# Mutating a nanobody against GcvH

The target was the glycine cleavage system protein GcvH from an unclassified Caballeronia.

Target sequence: MDFPQELRYTASHEWIRVEPDGIAAIGLTSHAGEALGDIVFVELPNVGADVTAGLACALVESVKAASDIYAPLTGKVTAINETVKNSPDTMMEAPYENWLFKISFDGEQQLAPLLSADDYAHGLE

Starting nanobody, numbered sequentially along the chain: QVQLVESGGGLVQAEGSLRLSCLVSGDLASAQSVGWYRQAPGKQREFVARIQSDGTINYADSVRGRFTISKDNSKKTLYLQMGSLQPEDTAVYYCRLFSGLIYWGQGTQVTVSS

Predicted complex (target, then binder):
């Protein structure tokens, strides 16, 4: 199982793509998708909401489980993926393309605690 | 700061009924969603019932037809009416509110004896 090397990761199975202008796209790893199974529902934060690193800001539900999604960065939600919200069963068809929401964040120091792909993969074992 | 306090749990015999309440400190009417989830010993927390901001109501298949979710915005209270209870409904029941952030109650125990 390969994890894209250009992304950053959390121990709670979020991935982060840093984009221009202090924006980060957030999604769930393929590992999270395997653990959850078939995803039937997702709740995403409102655009404009403030999120705090380490606190739950979204929810994903499969047939058997409901799991919180934790913000990896402190900032403000700038976008949500309406396609994924409306068709959550498609999220894991391309988990690293199907971002869930985007955060505007200040301070590159917030990126320091995030995991590399290699460190994330090692934490799974 | 939103706080959620569940009440109404307890011990009940199979086929019995209980009504759970969740008092919300905050504006229940403006929430994106409110709902009930449960966690049985040794299992993951699972969805039970939800009301979305547009009034849409969803139930888990395992409770559809037996449980009814409702809310009273003026009393800031979310309810779960549980009927035809079975031993497999035994769990800690959690109230959840999504309003910018996610808030969970501390849970109320429901135990269904055979």
């Amino acid at each position: 199982m390969d994890f894209p090397q250009e992304l950053r990761y959390t121990a709670s199975h979020e991935w982060i793509r840093v984009e221009p202008d202090g924006i980060a796209a957030i999604g769930l790893t393929s590992h999270a998708g395997e653990a959850l199974g078939d995803i039937v529902f997702v709740e995403l934060p409102n655009v404009g909401a403030d999120v705090t690193a380490g606190l739950a800001c979204a929810l994903v539900e499969s047939v058997k489980a409901a799991s919180d999604i934790y913000a990896p960065l402190t900032g403000k939600v700038t976008a949500i993926n309406e396609t994924v919200k409306n068709s959550p069963d498609t999220m894991m068809e391309a988990p690293y393309e199907n971002w869930l929401f985007k955060i505007s964040f200040d301070g590159e120091q917030q990126l320091a605690p995030l995991l590399s792909a290699d460190d994330y993969a090692h934490g799974l074992e | 700061q939103v706080q959620l306090v569940e009440s109404g749990g307890g011990l009940v015999q199979a086929e019995g009924s209980l009504r759970l309440s969740c008092l919300v400190s905050g504006d229940l009417a403006s929430a994106q969603s409110v709902g009930w989830y449960r966690q049985a010993p040794g299992k993951q927390r699972e969805f039970v019932a939800r009301i979305q901001s547009d009034g849409t109501i969803n139930y888990a298949d395992s409770v559809r037809g037996r449980f009814t979710i409702s809310k009273d915005n003026s009393k800031k209270t979310l309810y779960l009416q549980m009927g035809s209870l079975q031993p497999e409904d035994t769990a800690v029941y959690y109230c959840r509110l999504f309003s910018g952030l996610i808030y969970w109650g501390q849970g109320t125990q429901v135990t269904v004896s055979s």

All structures and binding effects described here were predicted by computation, and none was measured.

## 1. p.Arg50Lys

With the starting nanobody as the template, p.Arg50Lys sharply lowered predicted affinity. Arg50, in CDR2, had packed against target Phe41 and formed a salt bridge with target Glu61. Lysine kept the charge but yielded no reliable pose, suggesting that arginine's reach or flat guanidinium group mattered too.

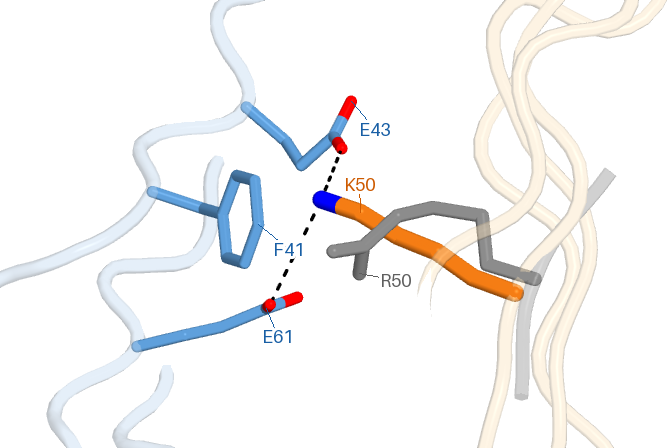
The p.Arg50Lys site near Phe41, Glu43 and Glu61, with the old side chain gray, the new one orange and target residues blue. The close-ups each come from a single predicted structure, whose polar contacts are dashed; some don't hold up in repeat predictions, and the text doesn't count them.

## 2. p.Leu101Phe

Variant p.Leu101Phe showed essentially no change in predicted affinity. Leu101, in CDR3, had only grazed target Asp50 and Ala56. Phenylalanine packed against target Leu55, but binder Phe98 lost contact with target Pro45, perhaps cancelling the benefit. Leucine was retained.

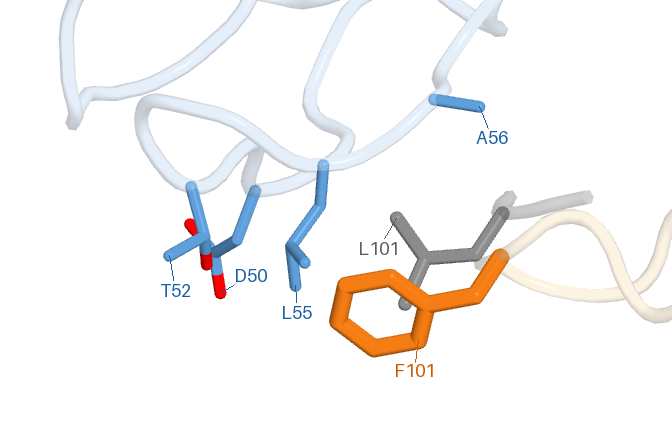
The p.Leu101Phe site with target Asp50, Thr52, Leu55 and Ala56.

## 3. p.Leu101Trp

The model suggested that p.Leu101Trp loosened binding relative to the template. Leucine's light contacts with target Asp50 and Ala56 gave way to a complex that could not be placed with confidence. Since phenylalanine had been tolerated, the larger indole may have exceeded the available room.

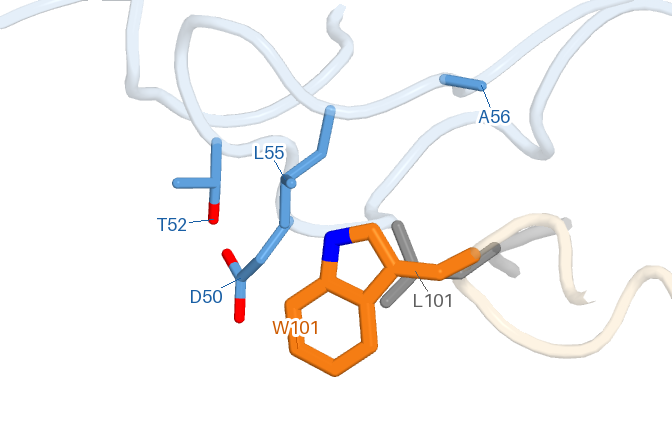
The p.Leu101Trp site with target Asp50, Thr52, Leu55 and Ala56.

## 4. p.Arg50Met

Against the template, p.Arg50Met greatly reduced predicted affinity, and no dependable pose emerged. Methionine offered a long, nonpolar chain that might have packed on target Phe41, but it could not replace arginine's salt bridge to target Glu61.

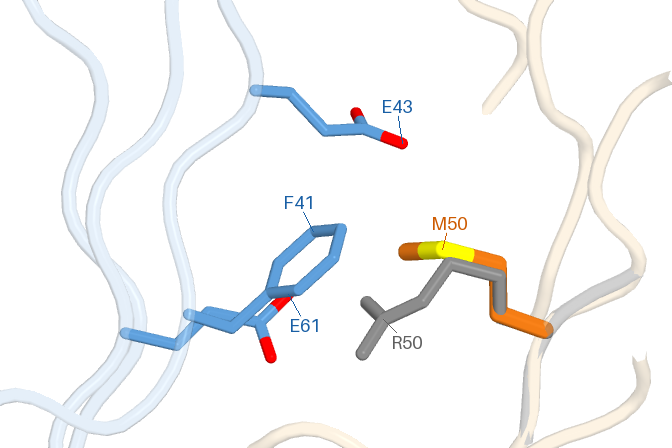
The p.Arg50Met variant laid onto the template's pose, with target Phe41, Glu43 and Glu61.

## 5. p.Ile102Ser

Variant p.Ile102Ser gave a large gain in predicted affinity and became the template. Ile102, in CDR3, had packed against target Ala56, Cys57 and Ala58. Serine instead hydrogen-bonded to target Asp68 and made a backbone-to-backbone hydrogen bond with Ala56, while binder Phe98 gained packing on Ala58. The small polar side chain probably let the two backbones approach while giving the carboxylate a partner.

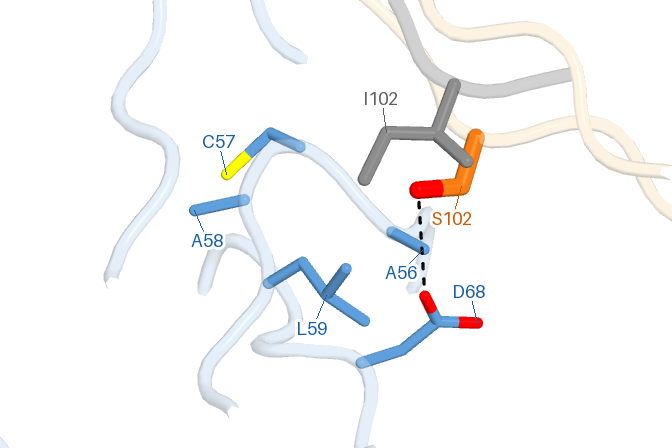
The p.Ile102Ser site with target Ala56, Cys57, Ala58, Leu59 and Asp68.

## 6. p.Gly100Trp

Modelling indicated that p.Gly100Trp greatly loosened binding. Gly100, in CDR3, had brushed target Ala56 and Cys57, whereas tryptophan found no stable contact with the target. The contacts alone did not explain so large a loss, although the bulky ring may have disturbed the loop.

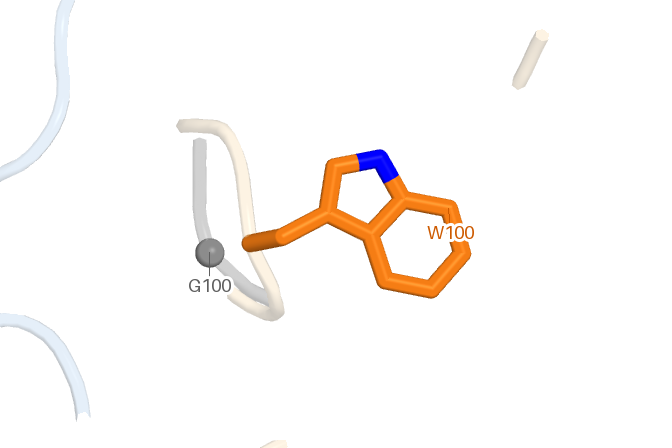
The p.Gly100Trp site, with no target residue near enough to be drawn.

## 7. p.Phe98Tyr

With the template as the baseline, p.Phe98Tyr raised predicted affinity and was carried forward. Phe98, in CDR3, had packed against target Glu43, Leu44, Pro45, Cys57 and Ala58. Tyrosine kept the packing on Glu43, Leu44 and Cys57 and added a hydrogen bond to the Cys57 backbone. That bond apparently outweighed the reduced packing and the loss of binder Gln32's hydrogen bond to target Asn46.

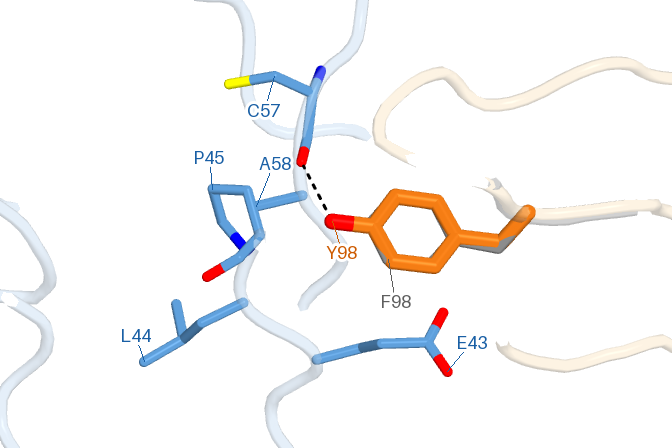
The p.Phe98Tyr site with target Glu43, Leu44, Pro45, Cys57 and Ala58.

## 8. p.Arg50Met

Variant p.Arg50Met, now made on the template carrying Ser102 and Tyr98, showed a large loss in predicted affinity. Again it had no trustworthy pose. The CDR3 improvements evidently could not make up for removing arginine's contacts with target Phe41 and Glu61.

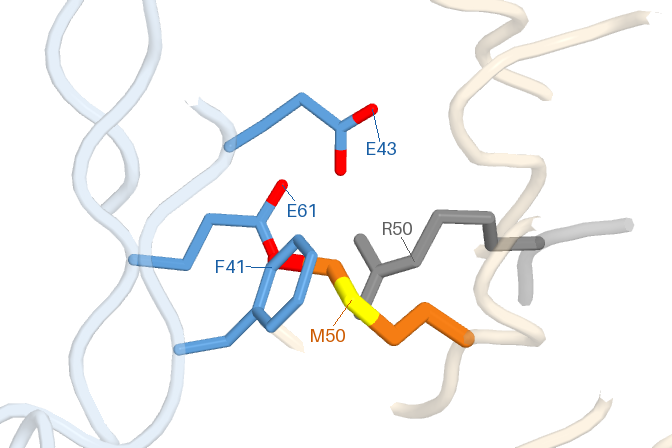
The p.Arg50Met site with target Phe41, Glu43 and Glu61.

## 9. p.Ser33Gln

The modelled complex suggested that p.Ser33Gln weakened binding. Ser33, in CDR1, had hydrogen-bonded to Glu43 on a target strand, and glutamine merely packed against that residue. Although glutamine can donate hydrogen bonds, it was probably too long to do so here.

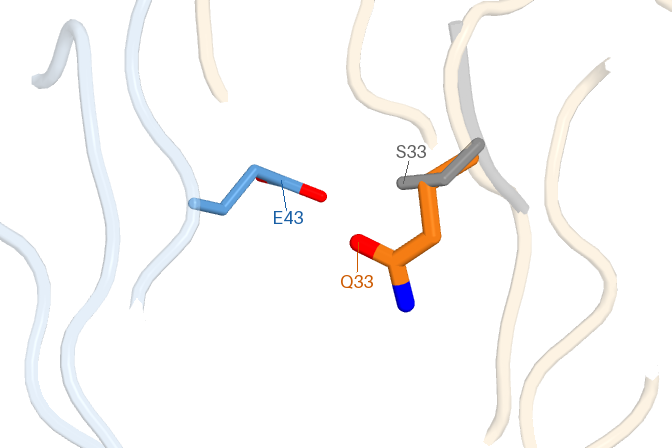
The p.Ser33Gln site with target Glu43.

## 10. p.Ser33Phe

Relative to the template, p.Ser33Phe lowered predicted affinity steeply. The ring packed on target Glu43 and Leu59, forfeiting serine's hydrogen bond. Binder Arg96 switched its salt bridge from Glu43 to target Glu61 and Asp68. Binder Tyr98 gained packing on Leu59, while framework Tyr37 and Phe47 lost theirs on Leu59 and Glu61, respectively. Bulk here seemed to upset a whole polar network.

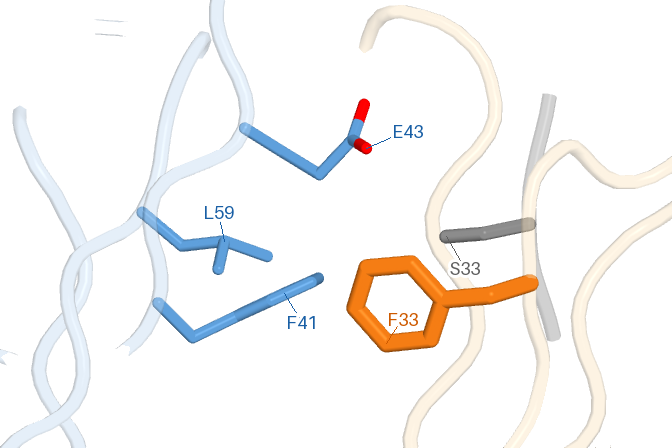
The p.Ser33Phe site with target Phe41, Glu43 and Leu59.

## 11. p.Tyr98Asn

Variant p.Tyr98Asn brought a large drop in predicted affinity. Asparagine hydrogen-bonded to and packed on target Glu43 but lost tyrosine's contacts with Leu44 and Cys57. Binder Ser102 traded its backbone bond to target Ala56 for simple packing, and binder Leu101 left target Leu55. The ring had probably helped seat the rest of CDR3.

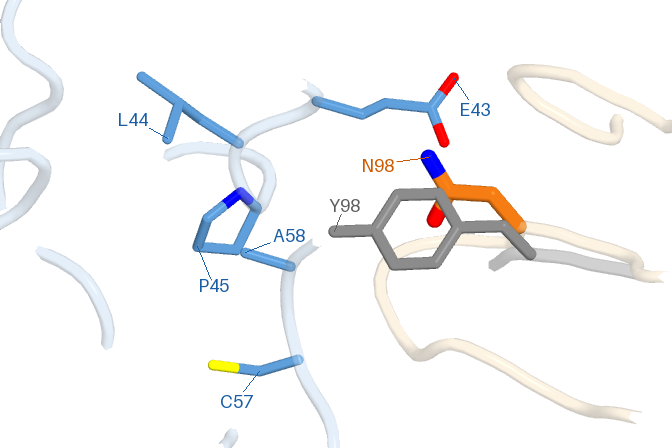
The p.Tyr98Asn site with target Glu43, Leu44, Pro45, Cys57 and Ala58.

## 12. p.Ser102Met

The model suggested that p.Ser102Met loosened binding greatly. Methionine packed along target Ala56 to Leu59 but gave up serine's hydrogen bonds to Ala56 and Asp68. Binder Gln32 regained its bond to target Asn46, while binder Leu101 lost contact with target Leu55. As with isoleucine, nonpolar packing seemed a poor substitute for those two bonds.

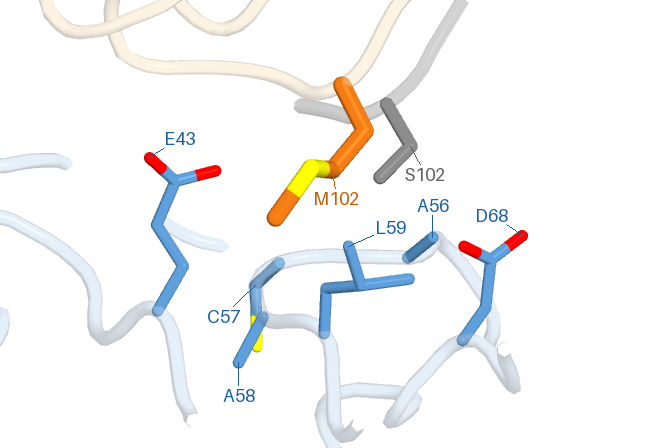
The p.Ser102Met site with target Glu43, Ala56, Cys57, Ala58, Leu59 and Asp68.

## 13. p.Tyr98Leu

Measured against the template only in the model, p.Tyr98Leu lowered predicted affinity substantially. Leucine packed on target Glu43 alone, losing Leu44 and Cys57, even as binder Gln32 gained contacts with target Asn46 and the Leu44 backbone. Together with the asparagine result, this implied that the position needed an aromatic ring's reach.

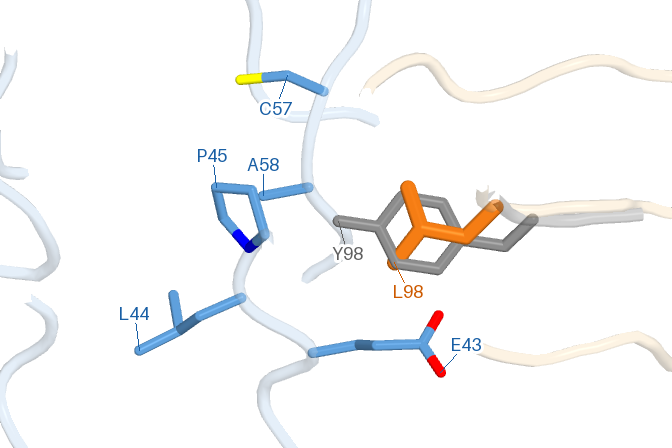
The p.Tyr98Leu site with target Glu43, Leu44, Pro45, Cys57 and Ala58.

## 14. p.Gly100Asn

Variant p.Gly100Asn showed a gain in predicted affinity and became the template. Where glycine had only skimmed target Ala56 and Cys57, asparagine packed against Pro45, Asn46 and Ala49 and hydrogen-bonded to the Asn46 backbone. Unlike tryptophan, the compact amide apparently suited this target loop, and asparagine also tolerates many backbone conformations favored by glycine.

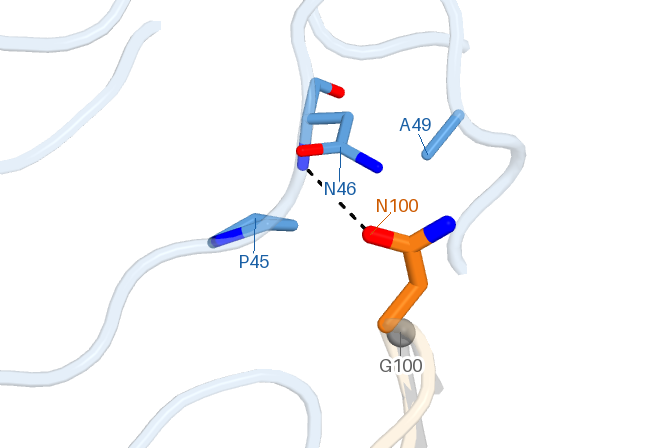
The p.Gly100Asn site with target Pro45, Asn46 and Ala49.

## 15. p.Arg50Ser

The modelled complex indicated that p.Arg50Ser loosened binding. Serine kept no lasting contact with target Phe41 or Glu61, and binder Tyr37 also lost its packing on Glu61. The penalty was milder than with lysine or methionine, but the templates differed, so serine was not necessarily the better substitute.

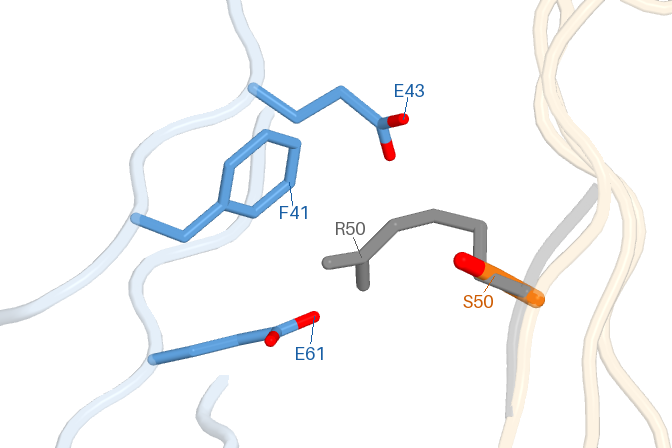
The p.Arg50Ser site with target Phe41, Glu43 and Glu61.

## 16. p.Gln32Leu

With the template as the baseline, p.Gln32Leu left predicted affinity about the same and was not kept. Gln32, in CDR1, had hydrogen-bonded to target Asn46, which leucine only brushed. Binder Tyr98 also lost its packing on target Leu44 and a hydrogen bond to that residue's backbone. These contacts seemed dispensable here.

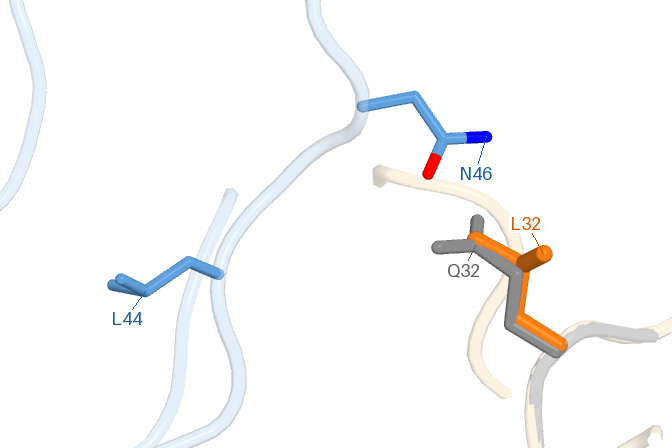
The p.Gln32Leu site with target Leu44 and Asn46.

## The final template

The best design was p.Phe98Tyr/p.Gly100Asn/p.Ile102Ser, with all three mutations in CDR3. Its interface was modelled with confidence, and its predicted binding was far stronger than that of the starting nanobody.

Final sequence: QVQLVESGGGLVQAEGSLRLSCLVSGDLASAQSVGWYRQAPGKQREFVARIQSDGTINYADSVRGRFTISKDNSKKTLYLQMGSLQPEDTAVYYCRLYSNLSYWGQGTQVTVSS

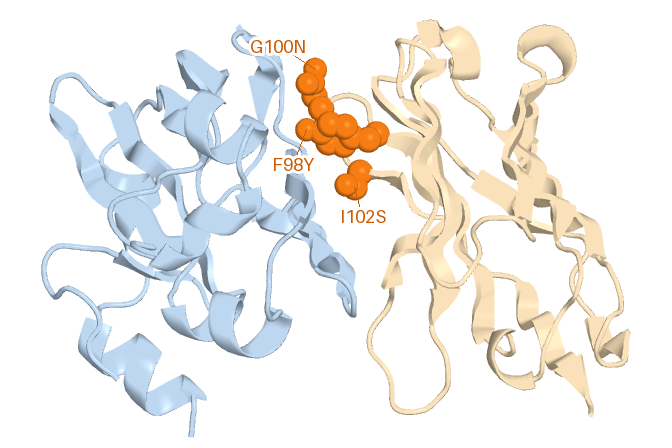
The final complex, with the target pale blue, the binder pale orange and the mutated side chains as orange spheres.

## What the predictions favored against GcvH

The predictions favored polar partners of the right length for the target's acidic strand residues: binder Arg50 for Glu61, Ser33 and Arg96 for Glu43, and Ser102 for Asp68. Framework residues Tyr37, Gln44, Arg45, Phe47 and Trp104 supported the interface around target Leu59 to Asp68, although they, like Arg96, were never mutated.

In CDR3, the predictions favored bonds to the target's backbone, made by an aromatic Tyr98 to Leu44 and Cys57, a compact Asn100 to Asn46, and a small Ser102 to Ala56. Binder position 101 accepted leucine or phenylalanine, and position 32 glutamine or leucine.

The changes to avoid, by these predictions, were replacing Arg50, enlarging Ser33, removing the ring at 98, placing tryptophan at 100 or 101, and filling 102 with a large nonpolar side chain.